The target is oxidized purine nucleoside triphosphate hydrolase, an animal enzyme that breaks down oxidized nucleotides before they can enter DNA. Its site consists of hydrophobic side chains on β-strands, bordered by loops carrying aromatic and charged residues.

Target sequence: MNQKLKKLTLIMIVKQAERQVLLGMKKRGFGEGWWNGFGGKVQEGESIAECAKRETQEECGLVMEEYYQIGHMLFEFVGDPVLLDVTVFRCDKYSGAVTESEEMRPKWFSFDEVPFDKMWPDDKLWYPLLFKNQKFKADYLFEGHHKILRENIVHVDQFD

Starting binder: MAELKIKANMDDEEFKELVEELSELLGATEEQKKKVVVELLGQFGRALRFGMEFEPSDNPAVNAVRKKIQELLEKQ

Computed backbone of the complex, before any changes:
């Protein structure tokens, strides 16, 4: 079977001292009412890092000043030939004001109040590493969007 | 005629049932229906998790149902 690789970014904006993370709720369409970090598909002609900065500004209005890769996740879905290659960035320093967009409603959550029951099932597996500021790699095989058939999540010292 | 609807927070079983109904409405054989369900359920997972669109398939039966799903989404 032919696999198609698609590259995406996922951005996690964190205020560590306040123990808060910025999430966005999708306002309409599939996934409406669900919370996630920011991000999207890497466009032709831009780097993954450029994509992360663009998506953050488009979706919540913030301009990332300093950000770094904290995760690398691979997603497979049974029956779907697409392999998703997700670079996860963490951002602790930014400028601008959090702004609601047409697609996303941003909100700060305490680490202890992250609404995992309104988020995709993998998030509760890797958010603890994110909050400890630990680099990680993960791979998942999903059946549909709720059932994780396989998961592997590991702490790493660096990315290749 | 049964009312065919799509919900923003549809679970996997509800989506599977919708795909089965659409396949039958469009005249799919039982063998075609199985392939359509498997492929579109996978795309459904990706679409929900990452906000990605359903993609064209080499299978005409999959594409017929995919088109109907997109029409239903546009009515929301």
């Amino acid at each position: 079977m032919n696999q198609k690789l698609k590259k995406l970014t996922l951005i996690m904006i964190v205020k560590q001292a306040e123990r808060q993370v910025l999430l966005g709720m999708k306002k309409r369409g599939f996934g409406e009412g669900w919370w996630n970090g920011f991000g999207g598909k890497v466009q032709e002609g831009e780097s993954i890092a450029e994509c992360a900065k663009r998506e953050t500004q488009e979706e919540c209005g913030l301009v990332m000043e300093e950000y770094y890769q904290i995760g690398h996740m691979l997603f497979e879905f049974v029956g779907d030939p697409v392999l998703l290659d997700v670079t996860v960035f963490r951002c602790d320093k930014y400028s601008g004001a959090v702004t609601e967009s047409e697609e996303m409603r941003p909100k700060w959550f305490s680490f202890d109040e992250v609404p995992f029951d309104k988020m995709w099932p993998d998030d509760k597996l890797w958010y603890p590493l994110l909050f400890k500021n630990q680099k990680f790699k993960a791979d998942y095989l999903f059946e549909g969007h709720h059932k994780i058939l396989r998961e592997n999540i590991v702490h790493v010292d660096q990315f290749d | 005629m049964a009312e065919l609807k799509i919900k923003a927070n549809m679970d996997d079983e509800e989506f599977k049932e919708l795909v089965e109904e659409l396949s039958e409405l469009l005249g799919a054989t039982e063998e075609q229906k199985k392939k359509v369900v498997v492929e579109l359920l996978g795309q459904f997972g990706r679409a929900l998790r990452f906000g990605m669109e359903f993609e064209p398939s080499d299978n005409p039966a999959v594409n017929a149902v995919r088109k109907k799903i997109q029409e239903l989404l546009e009515k929301q």

The binder is a 76-residue minibinder. Its second helix lies against the target's strand residues Leu8, Phe75, Phe77, Leu84 and Val86, and reaches the loop residues Phe30, Trp120 and His145. Each mutant carries one substitution in the binder and is compared with the running best, initially the starting design. All structures and binding effects here are computed estimates, which only experiments could confirm.

## Mutant 1: position 43

With phenylalanine in place of Gln43, predicted affinity is much lower. Both side chains, on the second helix, only graze the target's Asp80, and the binder's Ala8 loses contact with the target's Glu32. An aromatic ring may suit this acidic edge poorly, but the contacts do not explain so large a drop.

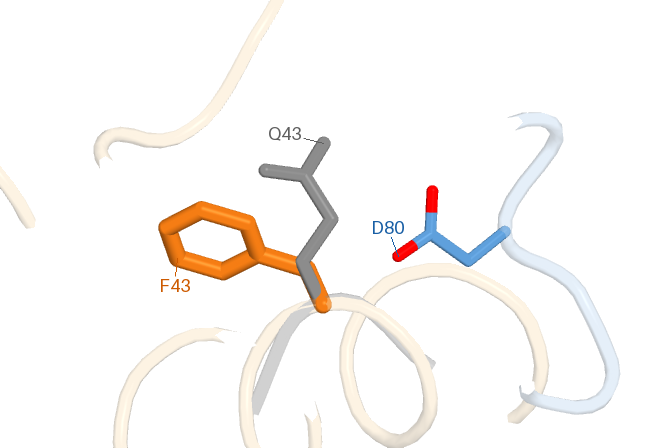
Phenylalanine in place of Gln43 near the target's Asp80, with the old side chain gray, the new one orange and target residues blue. Here and below, any dashes link polar atoms that lie close in one sampled model; the description keeps to bonds found in a majority of the models.

## Mutant 2: position 11

Glutamine in place of Asp11 leaves the score essentially level. This loop residue only brushes the target's His145 in either form, so its negative charge appears to contribute little.

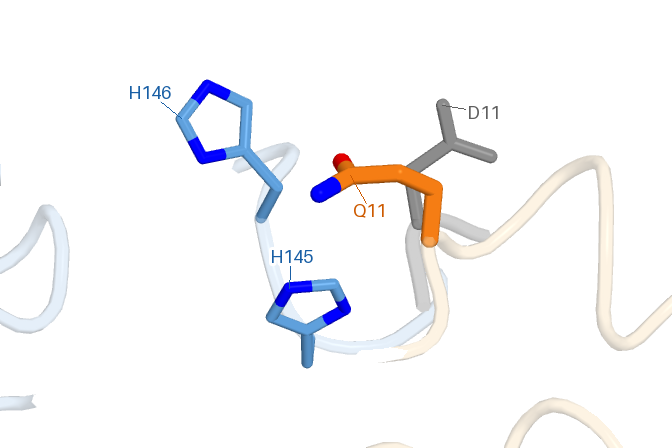
Glutamine in place of Asp11, with the target's His145 and His146.

## Mutant 3: position 8

Proline in place of Ala8 makes no appreciable difference to predicted affinity. Both loop residues rest against the target's Gly29 and Glu32. Proline, which has no amide hydrogen, loses alanine's backbone hydrogen bond to the target's Gly31, apparently at little cost.

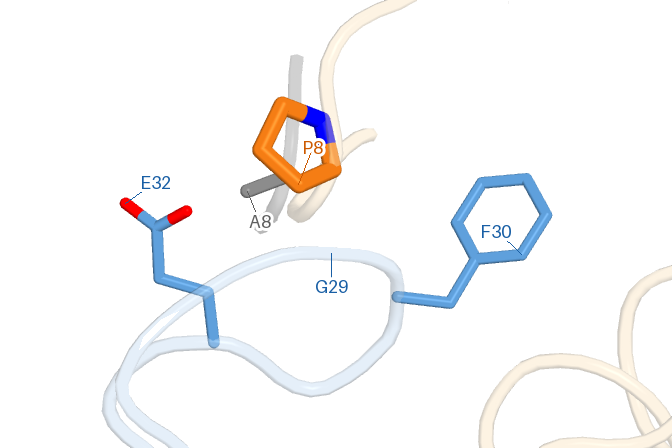
Proline in place of Ala8, with the target's Gly29, Phe30 and Glu32.

## Mutant 4: position 46

Alanine in place of Arg46 makes the modelled interface deteriorate sharply. From the second helix, arginine lies along the target's Phe77, Val82 and Leu84 and forms a salt bridge with its Asp80. Alanine hardly reaches Phe77 and Leu84 and has no charge. Packing and charge pairing vanish together, so either loss or both could be responsible.

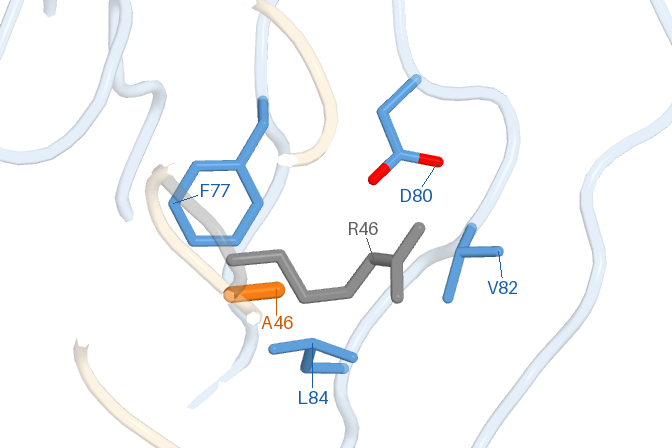
Alanine in place of Arg46, with the target's Phe77, Asp80, Val82 and Leu84.

## Mutant 5: position 6

With phenylalanine in place of Ile6, the design is superior by the score. Both loop residues touch the target's Phe30. The binder's Ala8 now meets Phe30 too, giving up the target's Glu32 and the hydrogen bond to Gly31, while the binder's Arg49 gains the target's Phe77. The benefit could come from the ring itself or from these shifts. Phe6 is carried forward.

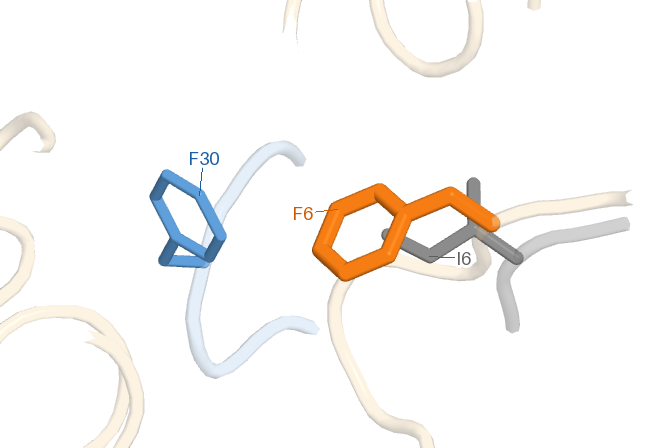
Phenylalanine in place of Ile6, with the target's Phe30.

## Mutant 6: position 49

Methionine in place of Arg49 raises predicted affinity. Arginine, on the second helix, touches the target's Phe77 and Trp120 and forms salt bridges with its Asp122 and Asp123. Methionine gives up the bridges, keeps both aromatic contacts and adds the target's Phe75, Phe142 and His145.

Burying a charge means stripping away its water, so a flexible nonpolar chain probably suits this ring-lined pocket better, even with acids nearby. Met49 joins Phe6 in the running best.

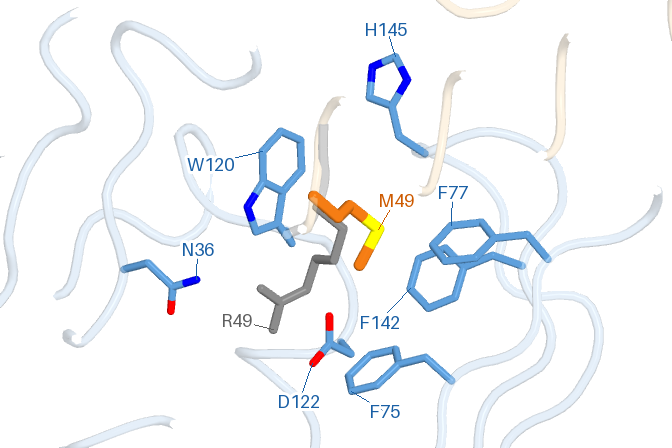
Methionine in place of Arg49, with the target's Phe75, Phe77, Trp120, Asp122, Phe142 and His145.

## Mutant 7: position 8

Proline in place of Ala8, now on the updated binder, is neither more nor less likely to bind, by the model. It keeps alanine's contact with the target's Phe30 and adds Gly29. The loop accepts proline in both settings without an evident gain.

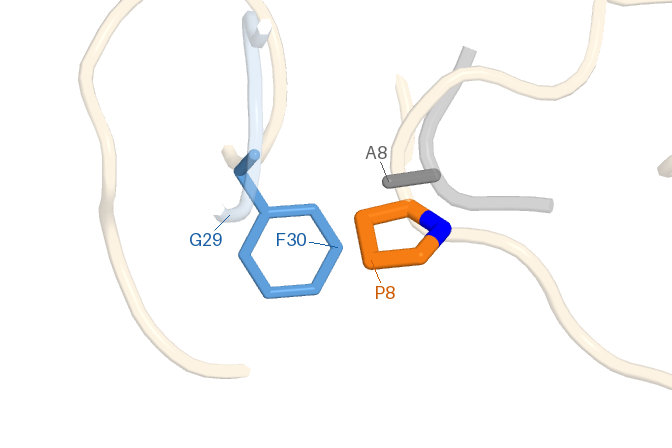
Proline in place of Ala8, with the target's Gly29 and Phe30.

## Mutant 8: position 73

Phenylalanine in place of Leu73 leaves the modelled interface about as good as before. From the third helix, either side chain leans on the target's Phe30. The ring finds no new partner, and leucine seems to supply enough hydrophobic surface.

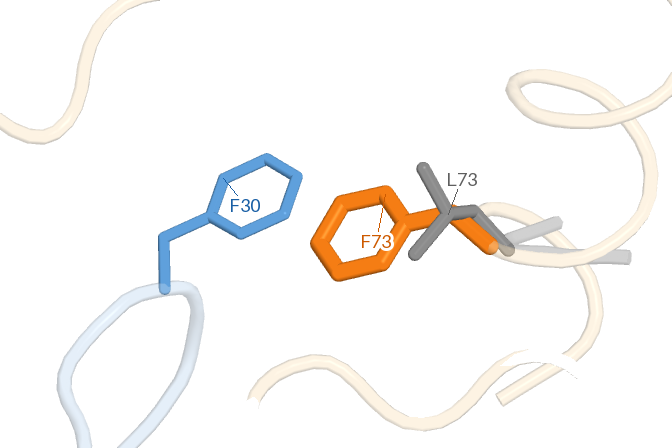
Phenylalanine in place of Leu73, with the target's Phe30.

## Mutant 9: position 48

With methionine in place of Leu48, the modelled interface improves. This second-helix position keeps its contacts with the target's Phe30, Trp120 and His145 and extends to Gly31. The binder's Phe44 also gains contact with His145. A longer, unbranched chain plausibly fits more closely between these target loops. The running best now carries Phe6, Met48 and Met49.

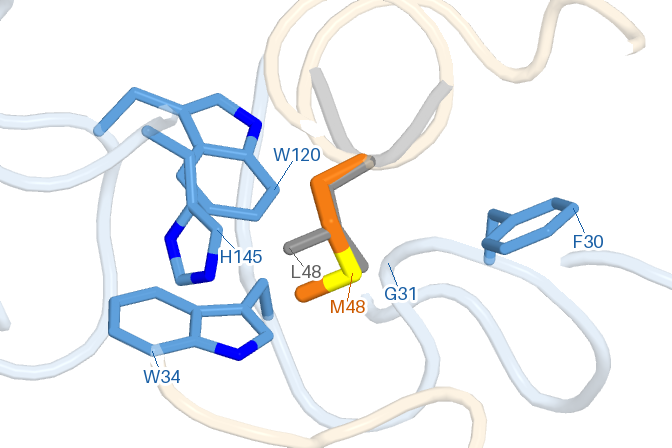
Methionine in place of Leu48, with the target's Phe30, Gly31, Trp34, Trp120 and His145.

## Mutant 10: position 12

Tyrosine in place of Asp12 is inferior by the score. Aspartate, on the first helix, sits against the target's Gly144, His145 and His146 and hydrogen-bonds to the backbone of both histidines. Tyrosine still touches Gly144 and His146 but makes neither bond, and the binder's Leu41 loses Gly144. A short carboxylate is well suited to accepting bonds from backbone amides, a role the bulky ring apparently cannot fill.

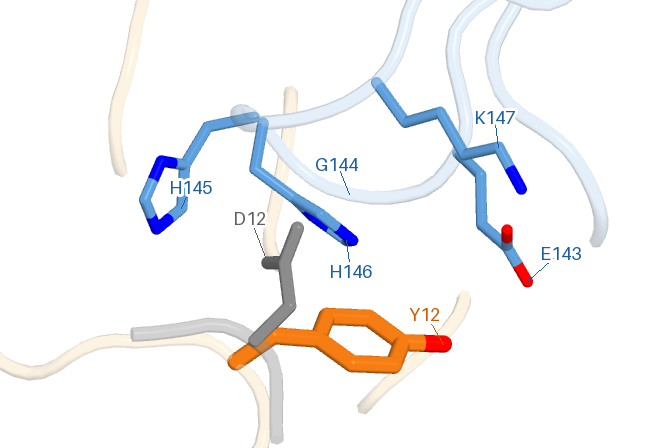
Tyrosine in place of Asp12, with the target's Gly144, His145 and His146.

## Mutant 11: position 44

With tryptophan in place of Phe44, predicted affinity holds steady. Both rings reach from the second helix to the target's Phe30 and His145. Elsewhere, the binder's Ala8 regains its hydrogen bond to the target's Gly31, while the binder's Met48 loses Phe30. There seems to be room for a larger ring, but no net benefit.

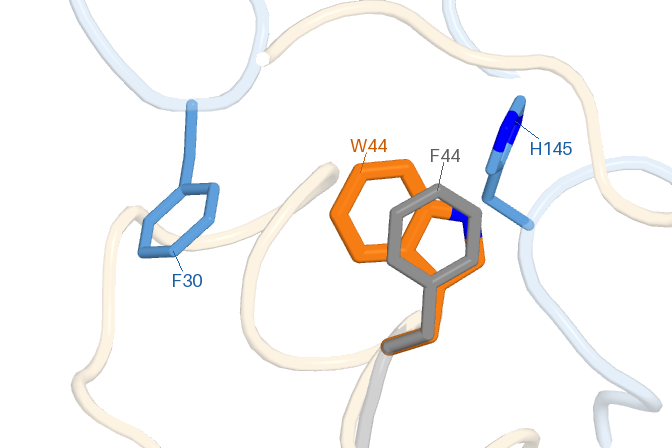
Tryptophan in place of Phe44, with the target's Phe30 and His145.

## Mutant 12: position 49

Phenylalanine in place of Met49 is far less likely to bind, by the model. The ring keeps the target's Phe75 and Trp120 and picks up Leu84, but loses Phe77, Phe142 and His145. The neighbouring binder residue, Phe50, gains the target's Leu10 while parting from Phe75, Phe77 and Leu84.

Hydrophobicity alone is therefore not enough. Methionine and arginine can both bend, whereas a rigid ring probably fits the pocket badly and displaces its neighbour.

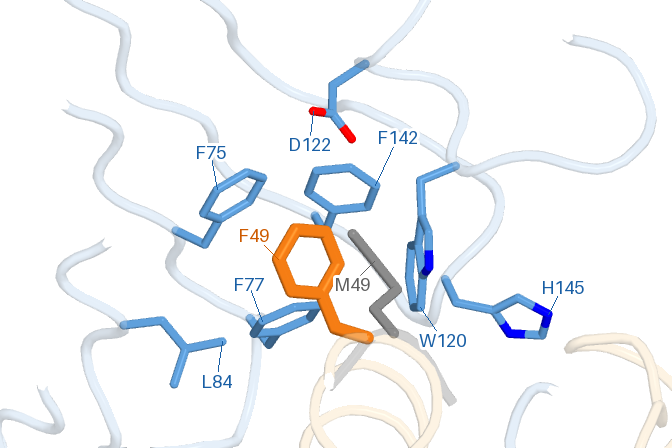
Phenylalanine in place of Met49, with the target's Phe75, Phe77, Leu84, Trp120, Phe142 and His145.

## Mutant 13: position 11

Serine in place of Asp11 scores on a par with the running best. Aspartate skims the target's His145 and His146, and serine skims only His145. Like glutamine, it suggests that the charge is dispensable here.

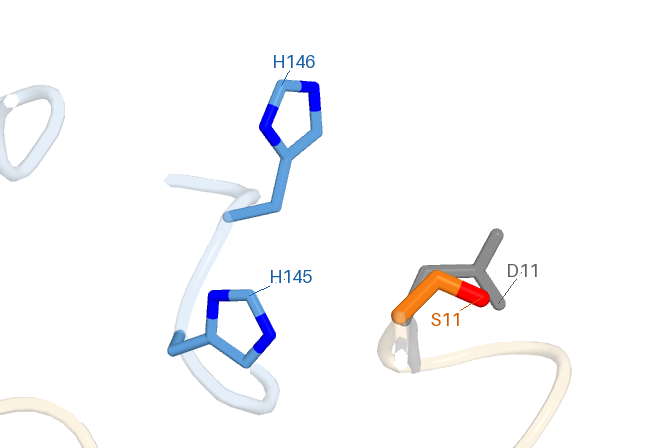
Serine in place of Asp11, with the target's His145 and His146.

## Mutant 14: position 38

Threonine in place of Val38 has no clear effect on predicted affinity. These similarly shaped side chains make only glancing contact from the second helix with the target's Val78 and Gly79. The added hydroxyl is probably tolerated because little of it is buried against the target.

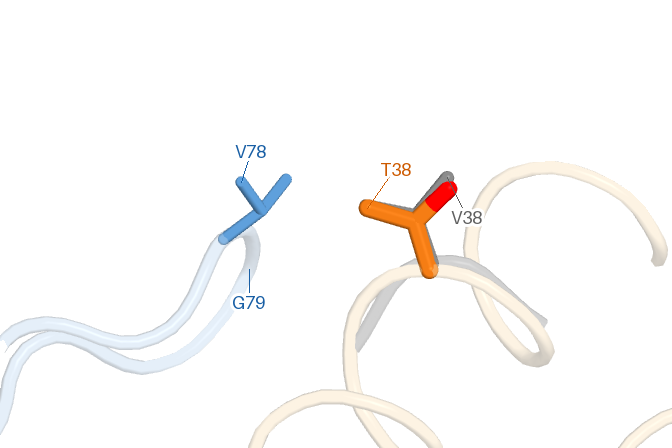
Threonine in place of Val38, with the target's Val78 and Gly79.

## Mutant 15: position 38

With isoleucine in place of Val38, the modelled interface neither improves nor deteriorates. Despite its extra carbon, isoleucine stays at the fringe of the target's Val78 and Gly79. Small changes in size or polarity seem to matter little here.

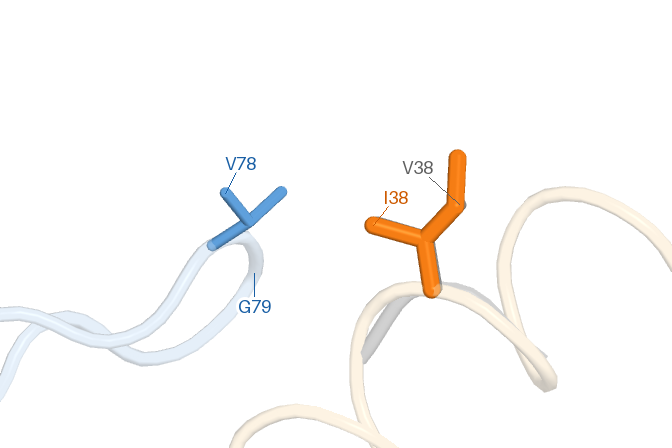
Isoleucine in place of Val38, with the target's Val78 and Gly79.

## Mutant 16: position 44

Valine in place of Phe44 gives a much lower predicted affinity. It loses the target's Phe30 and His145 and touches Gly144 instead. Other binder residues shift as well: Phe6 leaves Phe30, Asp12 loses its packing against His145 and its hydrogen bond to His146, and Arg46 comes near the like charge of the target's Lys6. Since tryptophan is tolerated, a large side chain spanning both target loops probably helps seat the whole binder.

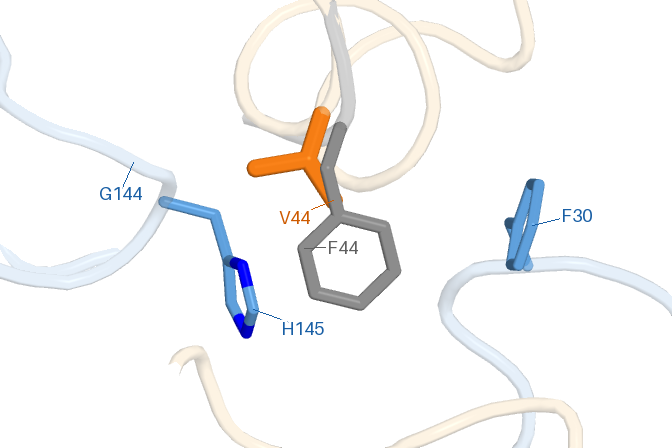
Valine in place of Phe44, with the target's Phe30, Gly144 and His145.

## Mutant 17: position 6

Tyrosine in place of Phe6 is comparable by the score. Unlike phenylalanine, it has no persistent contact with the target's Phe30 or any other target residue. Direct contact with Phe30 thus does not readily explain why an aromatic residue outscores isoleucine here, and the reason remains open.

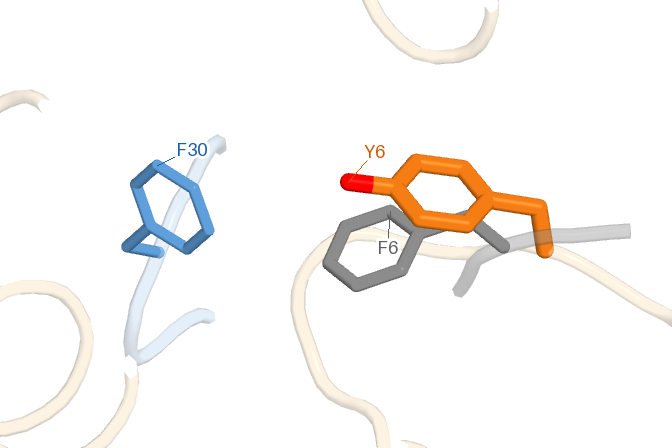
Tyrosine in place of Phe6, with the target's Phe30.

## Mutant 18: position 11

Histidine in place of Asp11 is about as likely to bind, by the model. It keeps a faint contact with the target's His145 but not His146, to which the binder's Asp12 gains a hydrogen bond. Every polar residue tried at this peripheral position performs similarly.

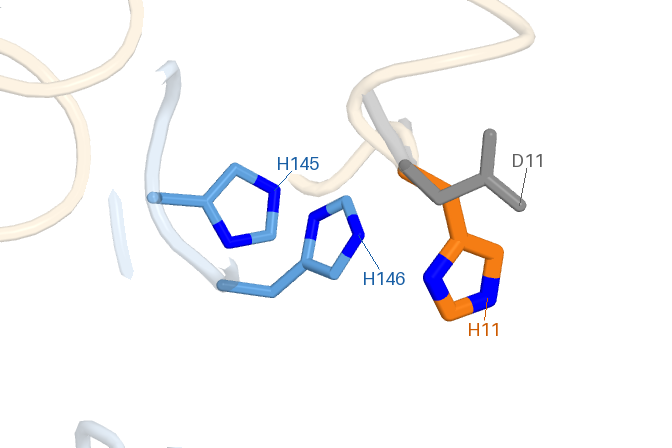
Histidine in place of Asp11, with the target's His145 and His146.

## Mutant 19: position 12

With histidine in place of Asp12, the modelled interface deteriorates. Histidine touches only the target's His146, without aspartate's hydrogen bonds to the loop backbone, and the binder's Leu41 again loses the target's Gly144. The parallel with tyrosine suggests that this loop prefers a compact hydrogen-bond acceptor to a ring.

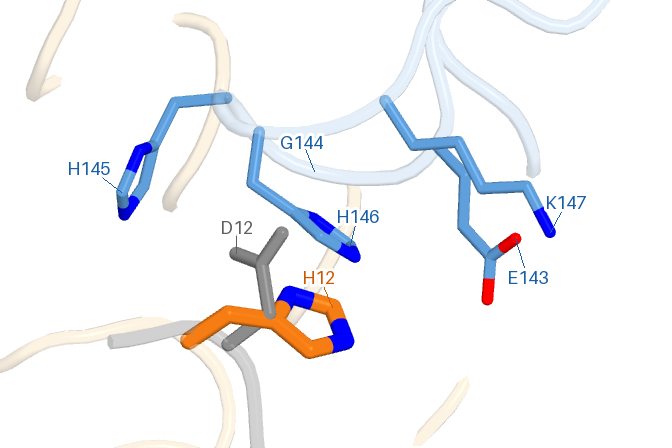
Histidine in place of Asp12, with the target's Gly144, His145 and His146.

## The final design and what the target wants

The best design overall is mutant 9, with phenylalanine in place of Ile6 and methionine in place of both Leu48 and Arg49. It is far superior to the start by the score, and its interface is predicted with confidence.

Final binder: MAELKFKANMDDEEFKELVEELSELLGATEEQKKKVVVELLGQFGRAMMFGMEFEPSDNPAVNAVRKKIQELLEKQ

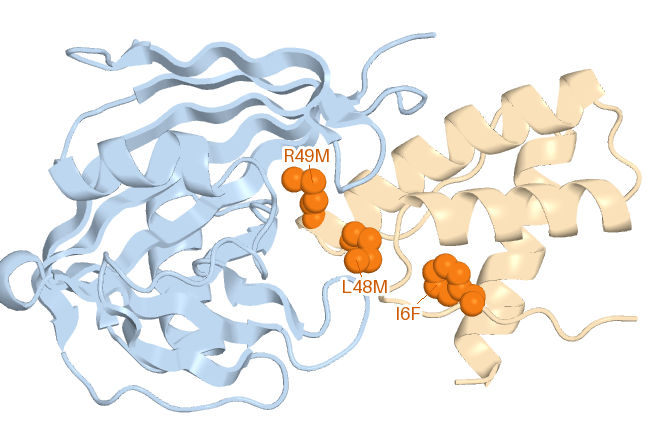
The whole final complex, with the target pale blue, the binder pale orange and the side chains that differ from the start as orange spheres.

The predictions favor an interface built around the binder's second helix. They favor flexible methionine at position 49, within the target's aromatic pocket, and at 48, between the target's Phe30, Trp120 and His145. Position 44 does best with a large aromatic residue spanning Phe30 and His145. The binder's Phe50 covers the hydrophobic strands, although no substitution tests it directly.

At the borders, the model favors arginine at binder position 46, combining packing with a salt bridge to the target's Asp80, and aspartate at 12, bonding to the backbone of the target's histidine loop. Phenylalanine or tyrosine serves at 6, while positions 8, 11, 38 and 73 tolerate the alternatives tried. The predictions argue against rings at 12, phenylalanine at 43 or 49, and short side chains at 44 or 46.